User: The target is a CopG domain DNA-binding protein from Vulcanisaeta: MSSSSSGSEESGEKKTVTIRGLNTDIYDRVSRLARETGTTIGEIVNEALRRYITTLENISKAIDNMIRAGDVVVISGVSSLTVTRADLETLDKPVVFKDMDELIFADDVNNDIIKSKVARIVNVNTVYVPKSVSTLLIASKSELVKKIVPR

The starting design is a 75-residue minibinder: SRHPFLEELSPENFQRLKKEYEERYPGLFEDDDDFEDFANDSLDAFFSGNFEDVGGYSPTFVLQMVLDILIKLLQ

The predicted pose of the binder on its target:
Amino acid sequence: MSSSSSGSEESGEKKTVTIRGLNTDIYDRVSRLARETGTTIGEIVNEALRRYITTLENISKAIDNMIRAGDVVVISGVSSLTVTRADLETLDKPVVFKDMDELIFADDVNNDIIKSKVARIVNVNTVYVPKSVSTLLIASKSELVKKIVPR
Amino acid sequence: SRHPFLEELSPENFQRLKKEYEERYPGLFEDDDDFEDFANDSLDAFFSGNFEDVGGYSPTFVLQMVLDILIKLLQ
Repeated sequence: MSSSSSGSEESGEKKTVTIRGLNTDIYDRVSRLARETGTTIGEIVNEALRRYITTLENISKAIDNMIRAGDVVVISGVSSLTVTRADLETLDKPVVFKDMDELIFADDVNNDIIKSKVARIVNVNTVYVPKSVSTLLIASKSELVKKIVPR
Repeated sequence: SRHPFLEELSPENFQRLKKEYEERYPGLFEDDDDFEDFANDSLDAFFSGNFEDVGGYSPTFVLQMVLDILIKLLQ
């Protein structure tokens, strides 16, 4: 149940969707707030999605630039990886962990080694962290990480 | 003061959102006020375009919160 807009824009065609079961009072209140800002709820959602995708693209470009400059090591291509303090200390560059189901930081990993040796964590379903490691520190380095679980 | 979009969430949907984040990121938020502050700051950052001072969170984490709030408002 959607139709294409006949109008043309840079991002292409727009589609209309209908959500069944939505509480009409809440929808009306949100719509009034959107109108007060000179927009619609659909436009606000589209802008949030656009910024999300653009930010991910910018992060990907930044990582590519760090790789070309020789500033980071990328570890990817495994479904599960356990990383010890010694693993991180042995590497001479900060690490980007990318495209994994599980990333497990061993109990000997602390905040200081994370700050210095972990550049980014990107597209990882679950990151397991020792209780001694700040969840916020991991979140600050994480993109597309579904769960961060203390162990 | 709370962002208008956050004020429009029912108490039930606000608690559902909080619970989802507690399940995804146990221990990330110290208390309910900490979670609410992040939610407000995320909305403020989105509408202002300034992501530099949102509690040390990455921009995609902030945008995820905005999207999750918008989804709850539609429920």

How does it sit?

Advisor: The binder's fourth helix lays Thr60, Leu63, Leu67 and Leu70 along the target helix spanning Ile44 to Leu56. Binder Phe46 and Phe47 join in, binder residues 24 to 28 meet the target's C-terminal region, and the first helix touches target Arg29 and Leu33. These structures, and every verdict on binding, are computed rather than measured.

User: If Thr60→Ser were made in the binder, would binding suffer?

Advisor: Yes, predicted binding suffers badly. Thr60 lies against target Tyr52, Thr55 and Leu56 and hydrogen-bonds to Glu143, whereas the mutant has no reliable pose. Serine keeps the hydroxyl but lacks the methyl, suggesting that nonpolar bulk matters here.

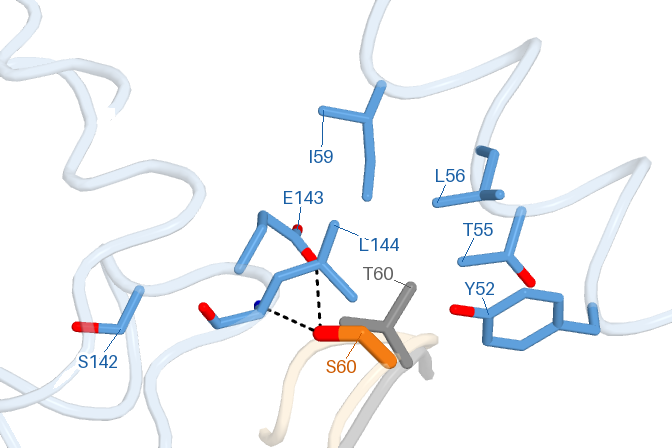
Thr60→Ser near target Tyr52, Thr55, Leu56 and Glu143, with the old side chain gray, the new one orange and target residues blue. Throughout, dashed lines are the polar contacts of just the one model drawn; the text goes by what most predictions agree on, which may be fewer bonds.

User: Is the interaction likely to be reinforced by Phe46→Asp with Leu74→Met?

Advisor: No, it is predicted to be severely undermined. Phe46 covers target Ile44, Glu47, Ala48 and Arg51, and Leu74 meets target Ile19 and Ile41. The mutant cannot be placed confidently. An acid beside target Glu47 may be unwelcome, but neither change is isolated.

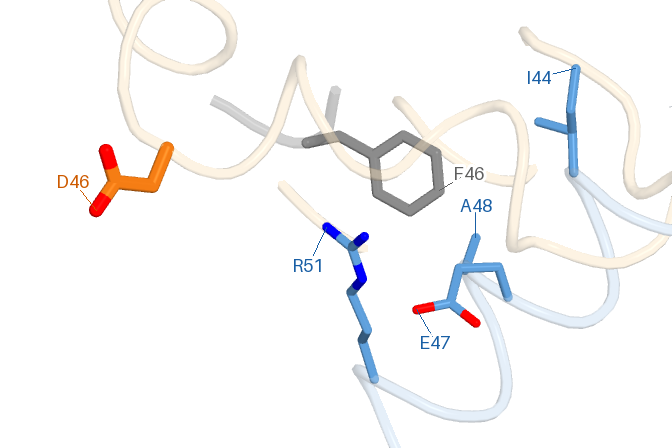
Phe46→Asp overlaid on the earlier pose, beside target Ile44, Glu47 and Arg51.

User: Is Glu8→Arg with Leu70→Val and Leu74→Arg an upgrade?

Advisor: No, a large predicted downgrade, with no dependable pose. Glu8's salt bridge to target Arg29 could turn into repulsion, valine may fall short of target Ile44 and Val45, and Arg74 brings charge to a greasy contact. Any of these could contribute.

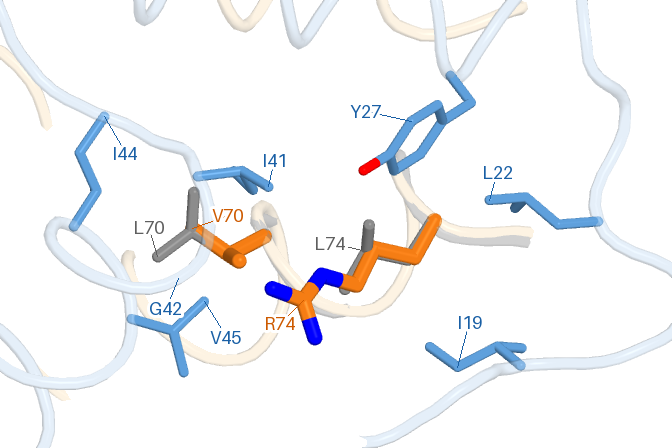
Leu74→Arg and Leu70→Val overlaid on the earlier pose, near target Ile19, Ile41, Ile44 and Val45.

User: Is Leu70→Glu neutral for binding?

Advisor: No, it is computed to be highly detrimental. Leu70 rests on target Ile44 and Val45, and the mutant's placement is uncertain. Burying a carboxylate against those hydrocarbon side chains is probably costly.

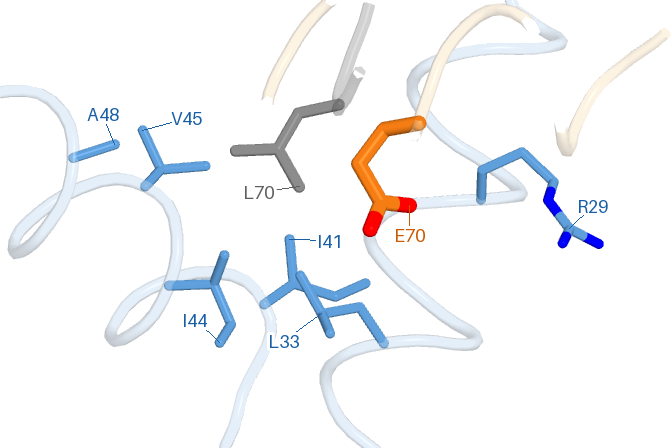
Leu70→Glu near target Ile41, Ile44 and Val45.

User: Would binding suffer with Glu8→Tyr and Leu63→Ser?

Advisor: Yes, modelled binding falls sharply, and no clear pose remains. Tyrosine cannot keep the salt bridge to target Arg29, and serine offers little of the surface Leu63 presents to target Arg51 and Tyr52. Their effects cannot be separated.

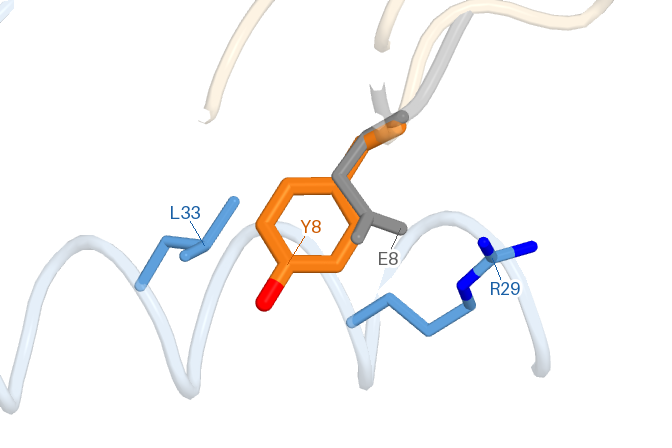
Glu8→Tyr overlaid on the earlier pose, beside target Arg29 and Leu33.

User: Is Phe5→Leu likely to reinforce the interaction?

Advisor: Yes, reinforcement is predicted, and this mutant becomes the running best. Phe5, in the first helix, touches target Leu33, while Leu5 makes no lasting target contact. The contacts do not explain the gain.

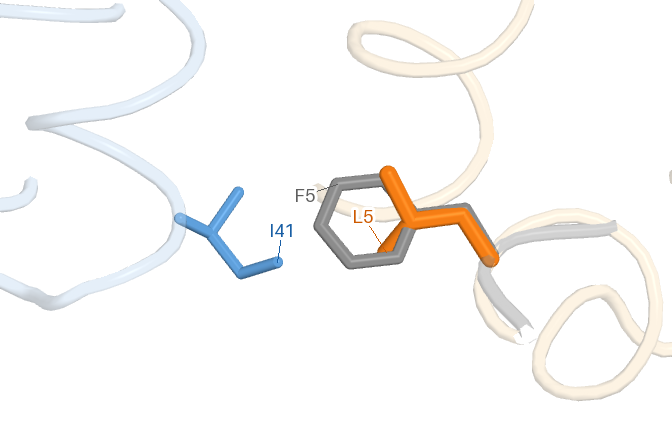
Phe5→Leu with the old binder overlaid on the new pose, showing target Ile41.

User: Is Arg24→Leu with Phe47→Leu an upgrade?

Advisor: No, a steep downgrade in the predictions, without a trustworthy pose. Arg24 shares a backbone hydrogen bond with target Ile148, and Phe47 leans on target Ile44. Leucine could keep a backbone bond, so the cause may be altered local structure or the missing ring.

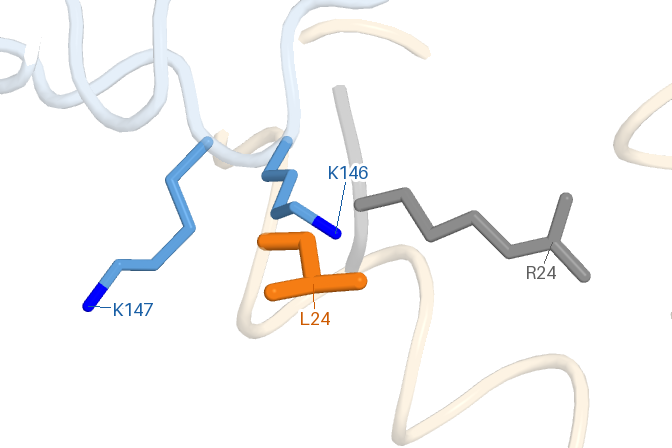
Arg24→Leu near target Lys146 and Lys147.

User: Is Phe61→Trp a neutral change?

Advisor: No, it is predicted to be beneficial, and it joins the running best. Phe61, in the fourth helix, has no steady target partner. Trp61 reaches target Ala139 and Ile148 and hydrogen-bonds to the backbone of Ala139 and Ser142. The indole plausibly helps by supplying both reach and an NH donor.

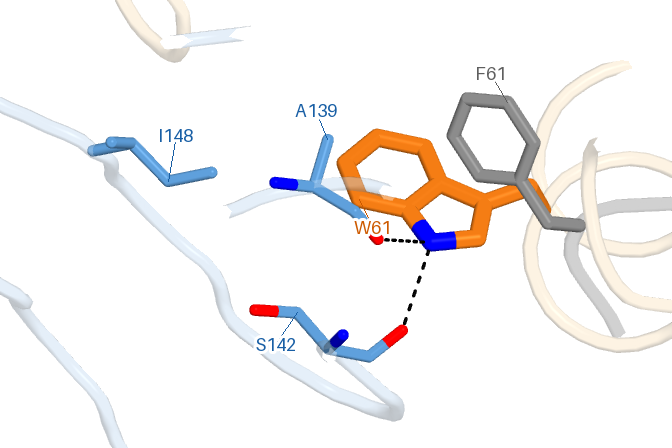
Phe61→Trp beside target Ala139, Ser142 and Ile148.

User: If Trp61→His were made, would binding suffer?

Advisor: Yes, it is expected to suffer greatly, and the binder no longer settles convincingly. Histidine can also donate a hydrogen bond, but its smaller ring probably cannot span target Ala139, Ser142 and Ile148 as tryptophan does.

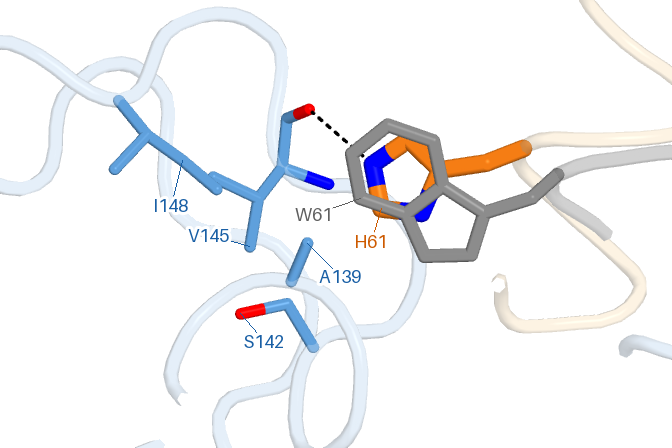
Trp61→His beside target Ala139, Ser142 and Ile148.

User: Are Glu8→Trp and Leu28→Ser likely to reinforce the interaction?

Advisor: No, the modelled interaction is heavily undermined, and the pose is unresolved. In the running best, Glu8 no longer holds a target contact, while Leu28 sits on target Thr135 and Leu136. Losing that loop contact is a plausible cause, though tryptophan could also interfere.

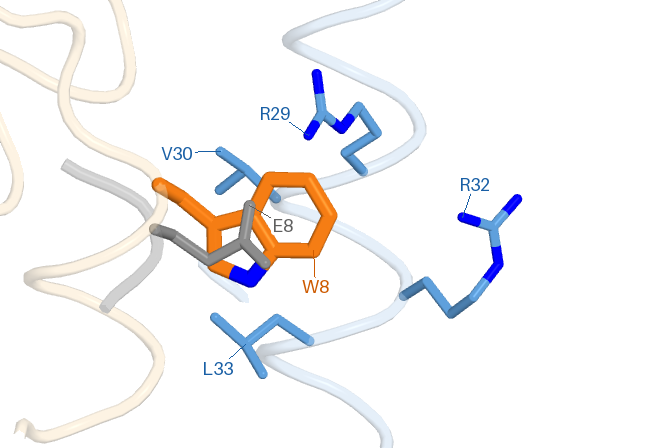
Glu8→Trp near target Arg29, Arg32 and Leu33.

User: Is Phe51→Pro with Asp53→Ser an upgrade?

Advisor: Yes, a predicted upgrade, and both loop changes carry forward. Phe51 only grazes target Arg51, whereas Pro51 rests against it, and binder Leu28 gains contact with target Ala139. Neither residue at 53 steadily engages the target. The pair may reshape the loop, but neither earns sole credit.

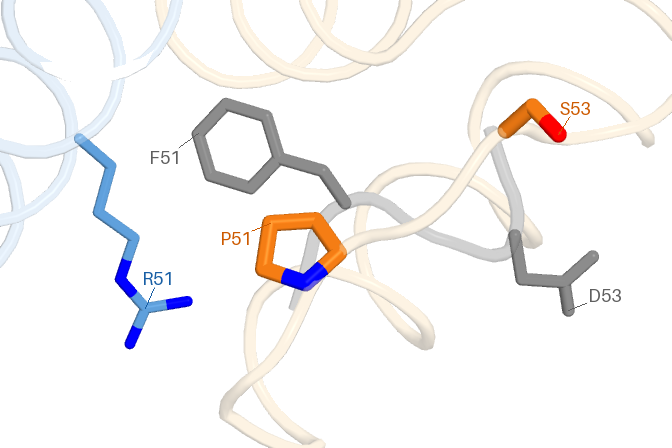
Phe51→Pro and Asp53→Ser with target Arg51.

User: Is combining Thr60→Tyr, Leu63→Tyr and Gln64→Met neutral?

Advisor: No, it is computed to be beneficial, and all three enter the running best. Just beforehand, Thr60 touches target Thr55 and hydrogen-bonds to Glu143. Tyr60 instead contacts target Tyr52, Leu56, Glu143 and Leu144, hydrogen-bonding to Leu144's backbone. Tyr63 keeps leucine's partners, target Arg51 and Tyr52, and position 64 still only brushes Tyr52. The new contacts of binder Leu28 and Pro51 disappear. Tyr60 bridging the target's helix and loop may outweigh that, though it is not tested alone.

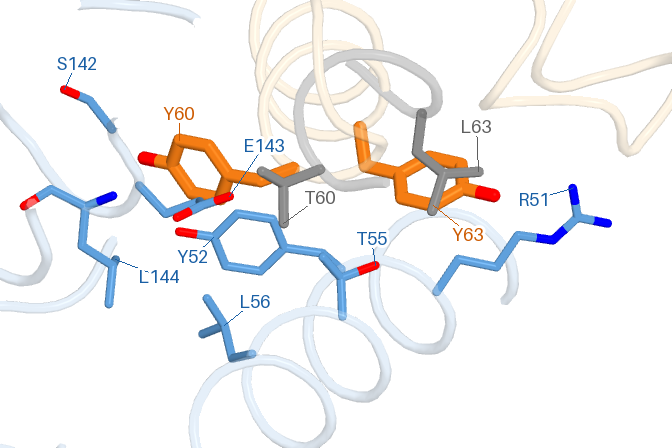
Thr60→Tyr and Leu63→Tyr among target Arg51, Tyr52, Leu56, Glu143 and Leu144.

User: Would binding suffer with Tyr57→Ile, Leu67→Val and Ile71→Tyr?

Advisor: Yes, predicted binding drops a long way. Ile57 loses tyrosine's contact with target Leu136, Val67 keeps target Ala48 and Leu49 but misses Tyr52, and position 71 stays unengaged. Binder Trp61 also loses target Ile148. New contacts from binder Pro4, Pro26 and Ser58 apparently cannot compensate.

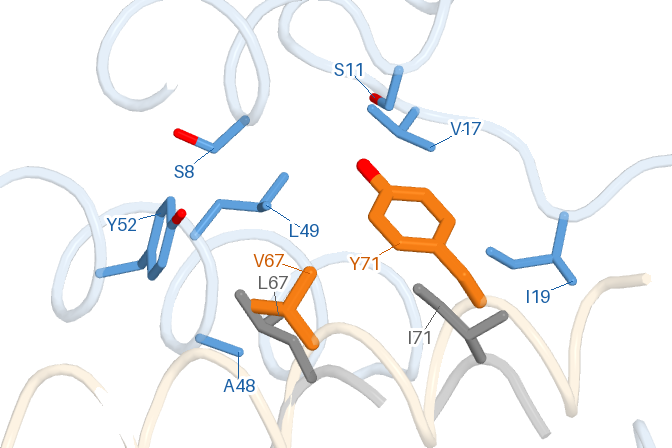
Leu67→Val and Ile71→Tyr with target Ile19, Ala48, Leu49 and Tyr52.

User: Is the interaction likely to be reinforced by Tyr60→Thr, Trp61→Phe and Tyr63→Leu?

Advisor: No, restoring these starting residues is predicted to undermine it greatly. Thr60 regains its hydrogen bond to target Glu143 but gives up Leu144, Phe61 loses all of tryptophan's contacts, and Leu63 keeps the same partners. This fits the idea that large rings reaching the target backbone are valuable.

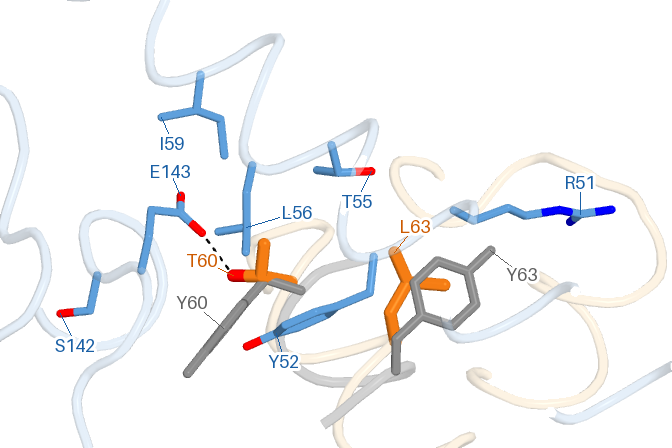
Tyr60→Thr and Tyr63→Leu among target Arg51, Tyr52, Thr55 and Glu143.

User: Is Leu67→Lys an upgrade?

Advisor: No, a major computed downgrade. Lysine still touches target Leu49 and Tyr52 but loses Ala48, and the binder shifts. A charge probably fits poorly in this nonpolar stretch.

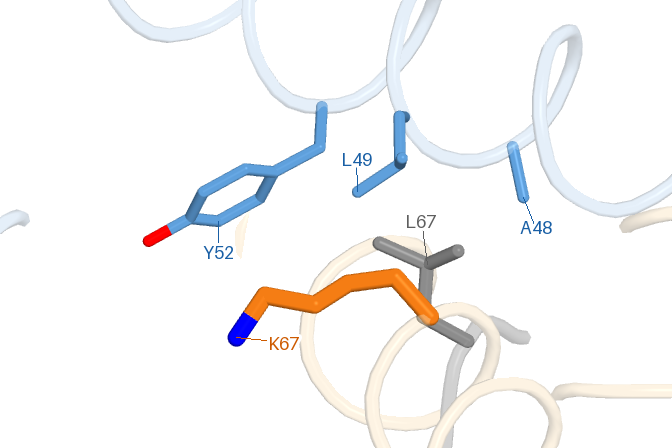
Leu67→Lys against target Ala48, Leu49 and Tyr52.

User: Is Tyr25→Val with Phe46→Trp and Leu74→Thr neutral?

Advisor: No, it is predicted to be very detrimental, leaving no credible pose. Tyr25 hydrogen-bonds to target Val145's backbone and lines Lys146, Lys147 and Ile148. Phe46 meets target Glu47, Ala48 and Arg51, while Leu74 now lacks a steady partner. Valine may be too short, or tryptophan too bulky.

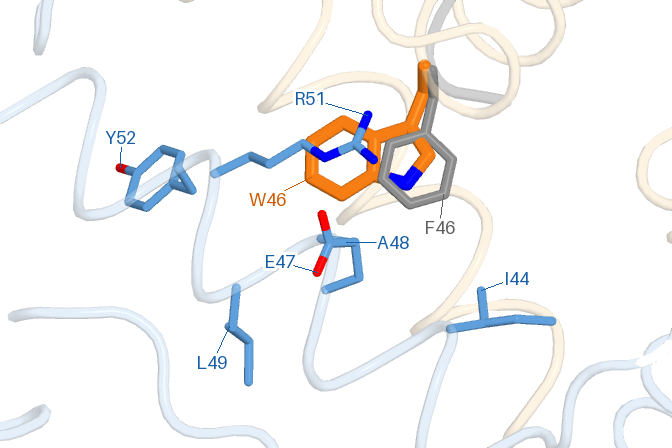
Phe46→Trp overlaid on the earlier pose, near target Glu47, Ala48 and Arg51.

User: If Val66→Ile were made, would binding suffer?

Advisor: No, it is expected to hold about steady, and the running best keeps valine. Either residue merely skims target Ala48, so the extra carbon seems to matter little, although binder Leu28 regains target Ala139.

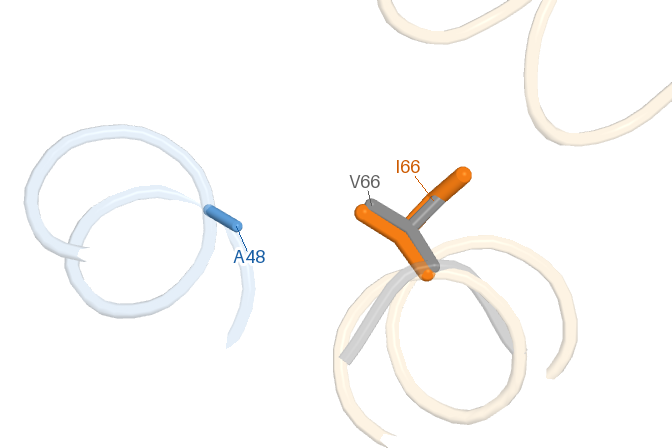
Val66→Ile near target Ala48, with the old binder overlaid on the new pose.

User: Are Tyr25→Ile and Ile71→Val likely to reinforce the interaction?

Advisor: No, the predicted interaction is much weaker, with no well-defined pose. Ile71 has no steady target contact, so suspicion falls on losing Tyr25's hold along target residues 145 to 148. Both mutants lacking that tyrosine fare badly, though neither isolates it.

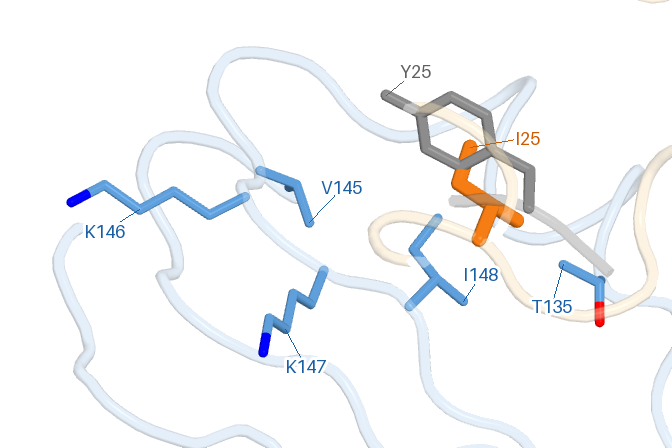
Tyr25→Ile beside target Val145, Lys146, Lys147 and Ile148.

User: Which design is best overall, and what does this target want?

Advisor: The best carries Phe5→Leu, Phe51→Pro, Asp53→Ser, Thr60→Tyr, Phe61→Trp, Leu63→Tyr and Gln64→Met. Its interface is confidently modelled, and its predicted binding is far better than the start's.

Its sequence is: SRHPLLEELSPENFQRLKKEYEERYPGLFEDDDDFEDFANDSLDAFFSGNPESVGGYSPYWVYMMVLDILIKLLQ

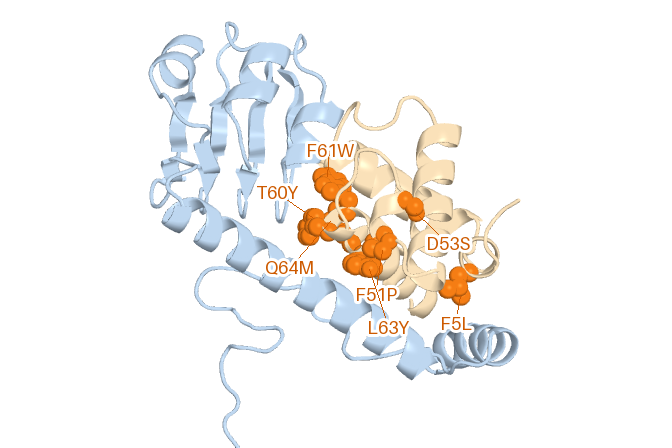
The final complex, with the target pale blue, the binder pale orange and side chains that differ from the start as orange spheres.

The predictions favor a hydrophobic face along the target helix: binder Leu67 on Ala48, Leu49 and Tyr52, binder Leu70 and Phe47 around Ile44, and binder Phe46 and Tyr63 against Arg51. Toward the target's C-terminal region, they favor large aromatics that also hydrogen-bond to backbone. Binder Trp61 is the clearest case, with Tyr60 and Tyr25 supported by combined changes. Binder Leu28 and Tyr57 add nonpolar cover over target Leu136.

They disfavor charge at binder positions 67 and 70, serine at 60 and smaller rings at 61. Less certainly, since those changes come in groups, they also argue against shrinking the side chains at 25, 28, 46 and 63.